# Shaping a nanobody against a putative ankyrin-like protein

The target, a putative ankyrin-like protein: MTDGLSNEVIAGTFDLARQGRLGPLGEMLDAGVPVDVRNPRGDTLLIIAAYAEQTDVVADLIARGADKDAVNANGQTAVSCAVFRRNEPLLRMLLAAGADQDAGAHTAREVADQFQLTEMRAVLDSY

The starting nanobody, numbered sequentially along its chain: QVQLVETGGGLVQAGGSLRLSCVASGGSGSIELVGWFRQAPGKERDFVAGIWIENGDTYYQDSVKGRFTISRDNAKNTVYLQMNSLKPEDTAVYYCKALAFVGVGRSRIEYVWGRGTLVTVSS

Predicted starting complex, target first:
């Protein structure tokens, strides 16, 4: 699905998501970069933005129909990244948007329990 | 398979300091999160401190905040726990625990415990 896109365009798009560059990222998506494009590690833009804690980018990608339950090569989802980063506002945004906290090779709940991320577990339990 | 070995435990007087080391070996897996835990005599194993290996972010149990510092040396595959202003209630066996991504493509997660190192703080 990305045969017409160079590796440099794809990598640049992921850099924009990581950096929180909403305007330029939107231009790339408007120009035809698929919202669920994958990098070599299997990340989507949503997963990278979640890990980088770019809450505005995450919100925009959700509004554009990004797969909230996408799983990268490490078995991570946007939800599990929010739990890893202990980012409560981001976690609440993803859960309120309907992201499946049980998606991925590892549940966000299990990770929170295993490493005593008790505030994150409380958020997960409230949804 | 990832293995963890703790060193640096011992006997120290109250107010003293120790530095624990957790050395990872034995696999090509990717360790992403390391925590220190401790088990005092007759008690359950409790969390002490955690560190994300990629970016170095840390978090601590309230009772050790300001006295303990978790850090990493990625070149040596080692996580440290610097323990200052030690108190008798810090006496425990200290364990490191890792979350590692393993397998082809790093698609599976494993939780790995070290064997523990004893810290005794005398009054």
């Amino acid at each position: 699905m990305t045969d017409g896109l160079s590796n440099e365009v794809i990598a640049g798009t992921f850099d924009l998501a990581r950096q929180g560059r909403l305007g330029p990222l939107g231009e790339m998506l408007d120009a035809g970069v698929p919202v669920d494009v994958r990098n070599p590690r299997g990340d989507t833009l949503l997963i990278i933005a979640a890990y980088a804690e770019q809450t505005d980018v995450v919100a925009d990608l959700i509004a554009r129909g990004a797969d909230k339950d996408a799983v990268n090569a490490n078995g991570q989802t946007a939800v599990s990244c929010a739990v890893f980063r202990r980012n409560e506002p981001l976690l609440r945004m993803l859960l309120a948007a309907g992201a499946d906290q049980d998606a991925g090779a590892h549940t966000a709940r299990e990770v929170a329990d295993q490493f005593q991320l008790t505030e994150m577990r409380a958020v997960l339990d409230s949804y | 398979q990832v293995q963890l070995v703790e060193t640096g435990g011992g006997l120290v007087q109250a107010g003293g300091s120790l530095r624990l080391s957790c050395v990872a070996s034995g696999g090509s897996g990717s360790i992403e999160l390391v925590g220190w835990f401790r088990q005092a005599p007759g008690k359950e194993r409790d969390f002490v401190a955690g560190i994300w290996i990629e970016n170095g972010d840390t978090y601590y149990q309230d009772s050790v905040k300001g006295r303990f510092t978790i850090s990493r040396d990625n070149a040596k595959n080692t996580v440290y726990l610097q323990m200052n202003s030690l108190k008798p209630e810090d006496t425990a066996v200290y364990y490191c625990k890792a979350l590692a991504f393993v397998g082809v493509g790093r698609s599976r997660i494993e939780y790995v415990w070290g064997r523990g190192t004893l810290v005794t703080v005398s009054s």

All structures and binding effects here came from computational prediction, not laboratory measurement.

## Contacts around the target's F115

The first mutant combined Y59K in CDR2 with F101E, I109M and Y111W in CDR3. Against the starting design, our first incumbent, it was predicted to lose on binding. The binder's Y59 had rested against the target's R86 and L117 and hydrogen-bonded to the backbone of F115, while Y111 lay along the target's E110, Q114 and F115. The mutant could not be docked reliably. A lysine beside R86 might be repelled, but no single mutation could be blamed.

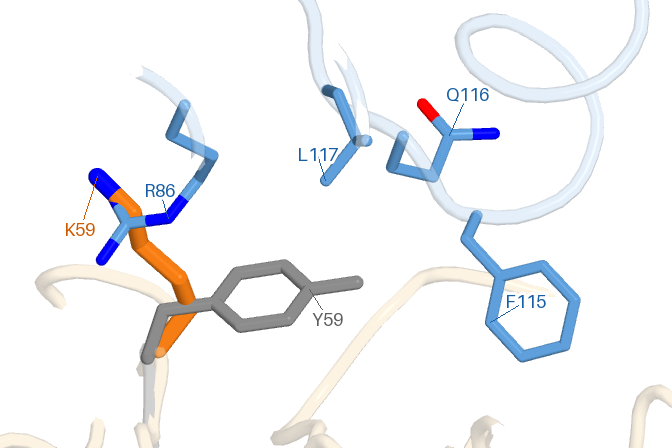
Y59K near the target's R86, F115, Q116 and L117, with the mutant laid onto the earlier pose (old side chain gray, new one orange, target residues blue). The close-ups each come from a single predicted structure, whose polar contacts are dashed; the discussion ignores those that don't recur across predictions.

Taken alone, K97S in CDR3 was expected to bind less tightly than the incumbent. The lysine had hydrogen-bonded to both the backbone and side chain of the target's Q114 and leaned on F115. With serine, no dependable binding arrangement emerged, presumably because it was too short to do those jobs.

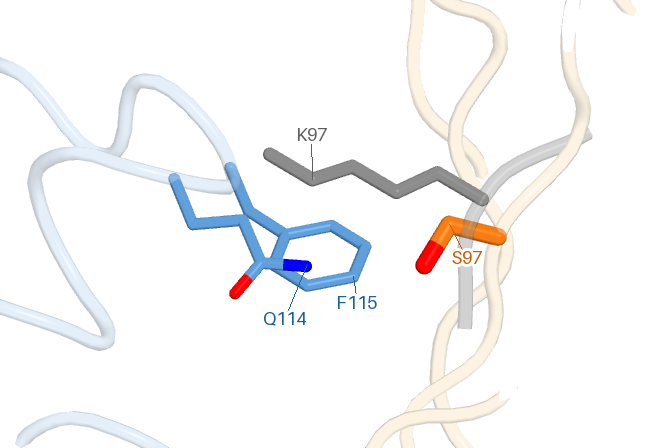
K97S beside the target's Q114 and F115.

## CDR2 and CDR3 around the target's F84

The mutant carrying I31P, W52Y, D57Y and S107G was predicted to bind far more avidly than the incumbent, and it took over with all four mutations. In CDR2, Y52 kept the tryptophan's hydrogen bond to the target's F84 backbone and its packing against F84 and R86, but let go of L117. Position 57 traded a salt bridge with the target's R85 for packing against R86, a sensible pairing because aromatic rings sit well against arginine. P31 in CDR1 had no lasting contact and G107 in CDR3 only grazed the target. Either might have influenced loop shape, so the credit stayed with the group.

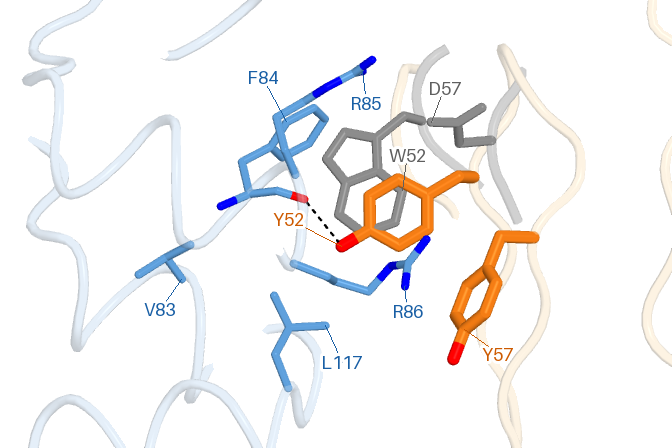
W52Y and D57Y with the target's V83, F84, R85, R86 and L117.

The binder was then altered by L99I in CDR3, and its modelled grip loosened. Leucine had touched both F84 and F115 on the target, whereas isoleucine reached only F115. The binder's E32 also lost contact with F84. Isoleucine branches closer to the backbone, so shape probably mattered here as much as greasiness.

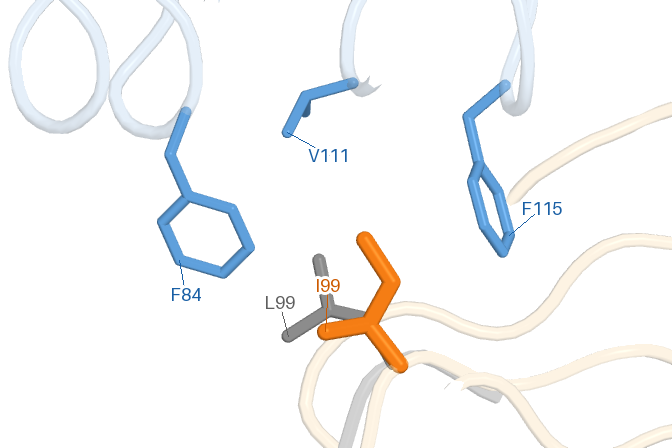
L99I among the target's F84, V111 and F115.

## CDR3 along the target's A73 and E110

I called A98V with G107F neutral for predicted binding, and the incumbent stayed. Position 98 only brushed the target's F115 either way. F107 settled against the target's A73 and made a backbone-to-backbone hydrogen bond with N74, while the binder's Y111 gained a hydrogen bond to the target's E110. However, the binder's L99 and F101 lost their packing against F84 and Q76, respectively. Gains and losses may have cancelled.

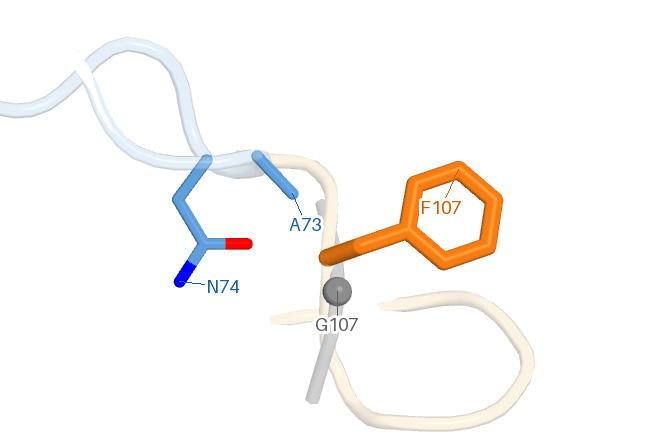
G107F next to the target's A73 and N74.

The Y111Q mutant's affinity was estimated to be far lower than the incumbent's. The tyrosine had covered the target's E110, Q114 and F115, all on a helix, and without it the model could not place the binder convincingly. Glutamine can form hydrogen bonds, but it lacks the broad, flat face this patch seemed to need.

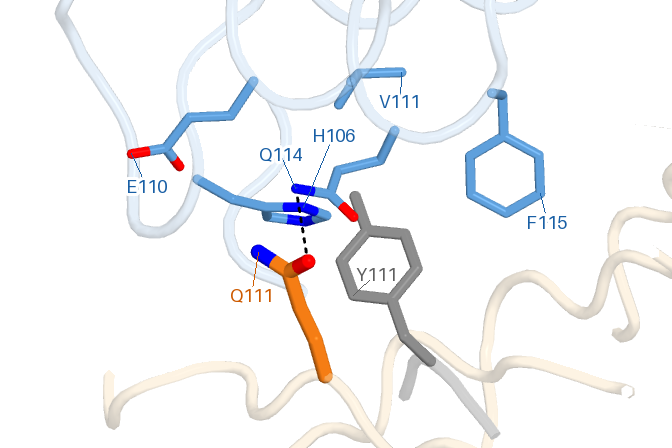
Y111Q with the target's H106, E110, V111, Q114 and F115.

## The F84 backbone and the N74 loop

Against the incumbent, Y52H was predicted to lose heavily on binding. The hydrogen bond to the target's F84 backbone and the packing against F84 and R86 gave way to an uncertain complex. Histidine is aromatic too, but it is shorter and more polar than tyrosine or tryptophan, and may have fitted this site poorly.

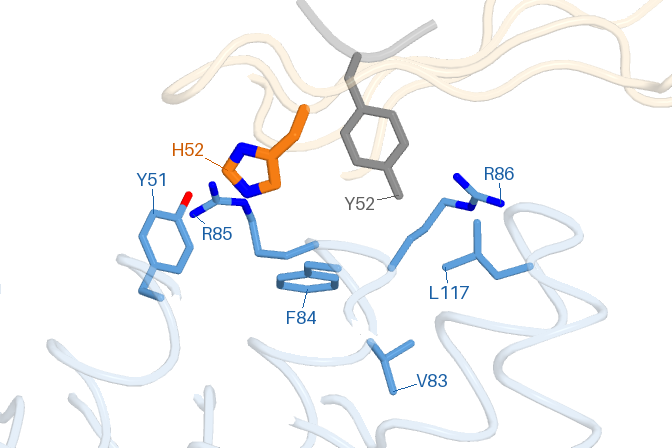
Y52H with the target's Y51, V83, F84, R85, R86 and L117.

On its own, R108K in CDR3 was expected to bind much less tightly than the incumbent. The arginine had only skimmed the target's N74, and lysine preserved its charge, yet no trustworthy complex resulted. The contacts did not explain so large a drop.

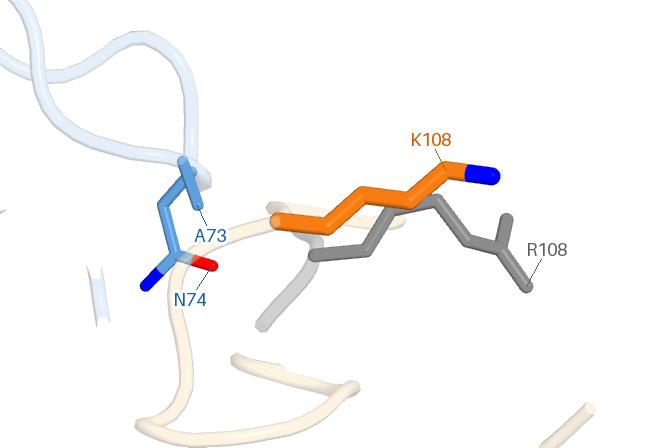
R108K near the target's A73 and N74, with the mutant laid onto the earlier pose.

The mutant with Y57S, F101L, G107T and E110D was predicted to bind less avidly than the incumbent. S57 hardly reached the target's R86, where tyrosine had packed, and L101 gave up the phenylalanine's contact with the target's Q76. T107 remained marginal, and the binder's position 110 had no lasting contact before or after. Losing the aromatic rings was a plausible cause, though neither loss was isolated.

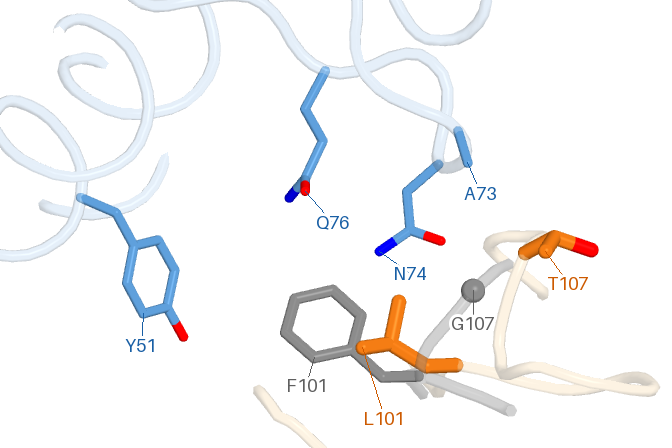
G107T and F101L near the target's Y51, A73, N74 and Q76.

Next the binder received Y52N and G107P, and its computed hold weakened. N52 kept the hydrogen bond to the target's F84 backbone but no longer packed against F84 or R86. P107 met the target's A73, and the binder's E32 gained a hydrogen bond to the target's Y51, while the binder's E54 went from a salt bridge with R85 to simple contact. The hydrogen bond alone may not have been enough at position 52, although the proline could also have contributed.

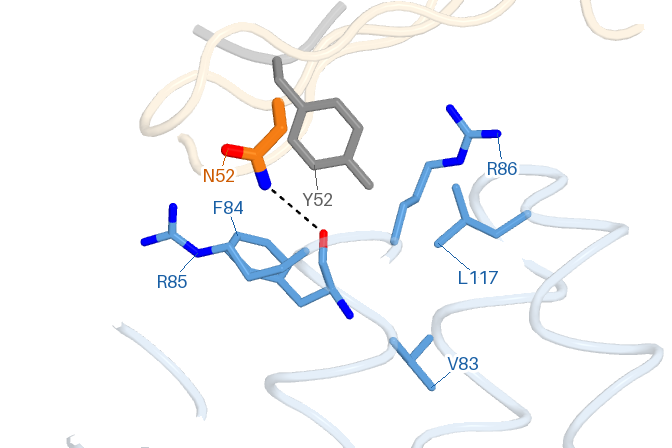
Y52N with the target's V83, F84, R85, R86 and L117.

## The target's H106, Y51 and Q76

I called V34Y with R108Y a winner for predicted binding, and the pair joined the incumbent. Y34 in CDR1 hardly touched the target's F115, just like the valine. Y108, however, nestled against the target's N74 and H106 and hydrogen-bonded to H106, as suits a ring with a polar tip. The binder's F101 also gained packing against the target's Y51 and C81, and E32 bonded to Y51, though I109 left Q76. The contacts pointed toward R108Y, but it was never tested alone.

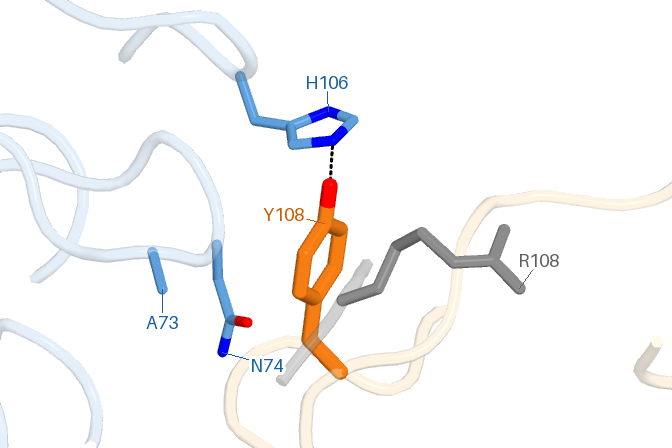
R108Y with the target's A73, N74 and H106.

The affinity of F101H was estimated to fall far below the new incumbent's. The phenylalanine now sat among the target's Y51, Q76, S80, C81 and F84. Histidine exchanged all that packing for a hydrogen bond to the target's N74. This partly hydrophobic site apparently preferred a nonpolar ring.

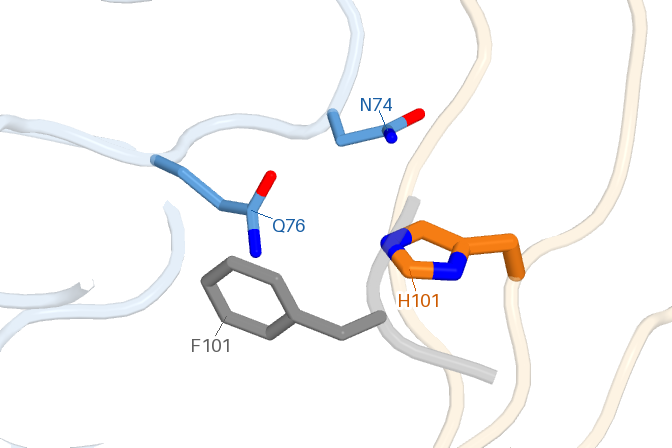
F101H near the target's N74 and Q76, with the old binder laid onto the new pose.

Against the incumbent, F101I with G103N was predicted to lose by a wide margin. I101 abandoned the same site and only grazed the target's N74 and Q76, while position 103 stayed peripheral near R41. The binder's K97 regained its hydrogen bond to the Q114 backbone, to little apparent benefit. G103N may have shared the blame, but the lost packing suggested that hydrophobicity alone could not replace phenylalanine's shape.

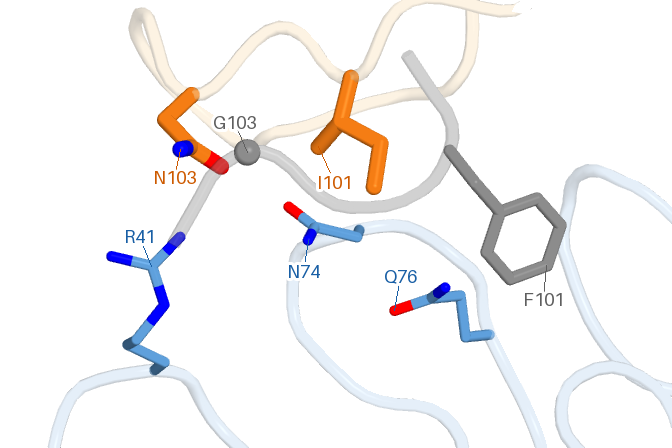
F101I and G103N near the target's R41, N74 and Q76, with the old binder laid onto the new pose.

## From the target's F84 toward R41

Taken together, L33T and Y52L were expected to bind far less tightly than the incumbent. L33 in CDR1 had spanned the target's F84 and F115, and Y52 had engaged F84 and R86. The mutant had no credible docked structure. Threonine offers less nonpolar surface than leucine, and leucine lacks tyrosine's ring and hydroxyl, so either mutation could have hurt.

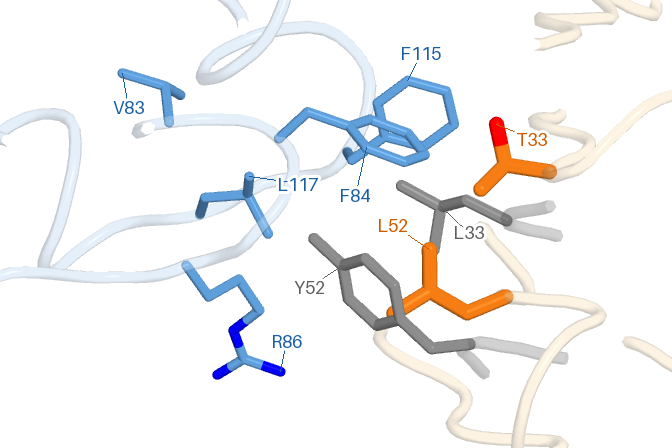
Y52L and L33T with the target's V83, F84, R86, F115 and L117.

The V102W mutant, changed in CDR3, was predicted to bind more avidly than the incumbent and replaced it. Valine had only brushed the target's Q76. Tryptophan spread across the target's R41, D43, I47, I48, Y51 and Q76, and its backbone hydrogen-bonded to R41. The large indole probably suited this patch by covering the isoleucines while tolerating their polar neighbours. The binder's K97 and Y111 also gained hydrogen bonds to the target's Q114 backbone and E110, respectively.

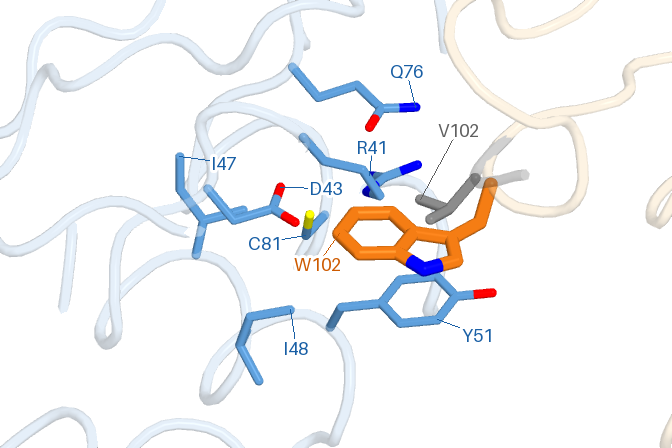
V102W with the target's R41, D43, I47, I48, Y51, Q76 and C81.

## The whole interface

The best design overall carried I31P, V34Y, W52Y, D57Y, V102W, S107G and R108Y. It was predicted to bind far better than the starting nanobody, with a confidently modelled interface.

Its sequence: QVQLVETGGGLVQAGGSLRLSCVASGGSGSPELYGWFRQAPGKERDFVAGIYIENGYTYYQDSVKGRFTISRDNAKNTVYLQMNSLKPEDTAVYYCKALAFWGVGRGYIEYVWGRGTLVTVSS

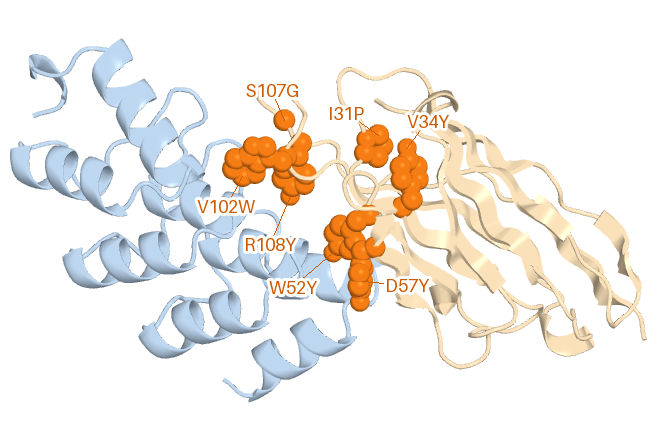
The final complex, with the target pale blue, the binder pale orange and the side chains that differ from the start as orange spheres.

The predictions favored covering the target's exposed hydrophobic residues with well-fitting side chains. Binder leucines at 33 and 99 bridged the target's F84 and F115, while F101 and W102 covered the surface around its Y51 and Q76. Tyrosines at binder positions 52, 57, 59 and 111 combined packing with hydrogen bonds, the first two around the target's R86 and the others around F115. A tyrosine at 108 also came with a predicted gain.

Among the binder's charged residues, the models favored a long lysine at 97 to reach the target's Q114, and placed E32 against Y51 and E54 against R85. They disfavored smaller or more polar replacements for the rings at 52, 101 and 111, a shortened side chain at 97, and even the conservative-looking L99I and R108K.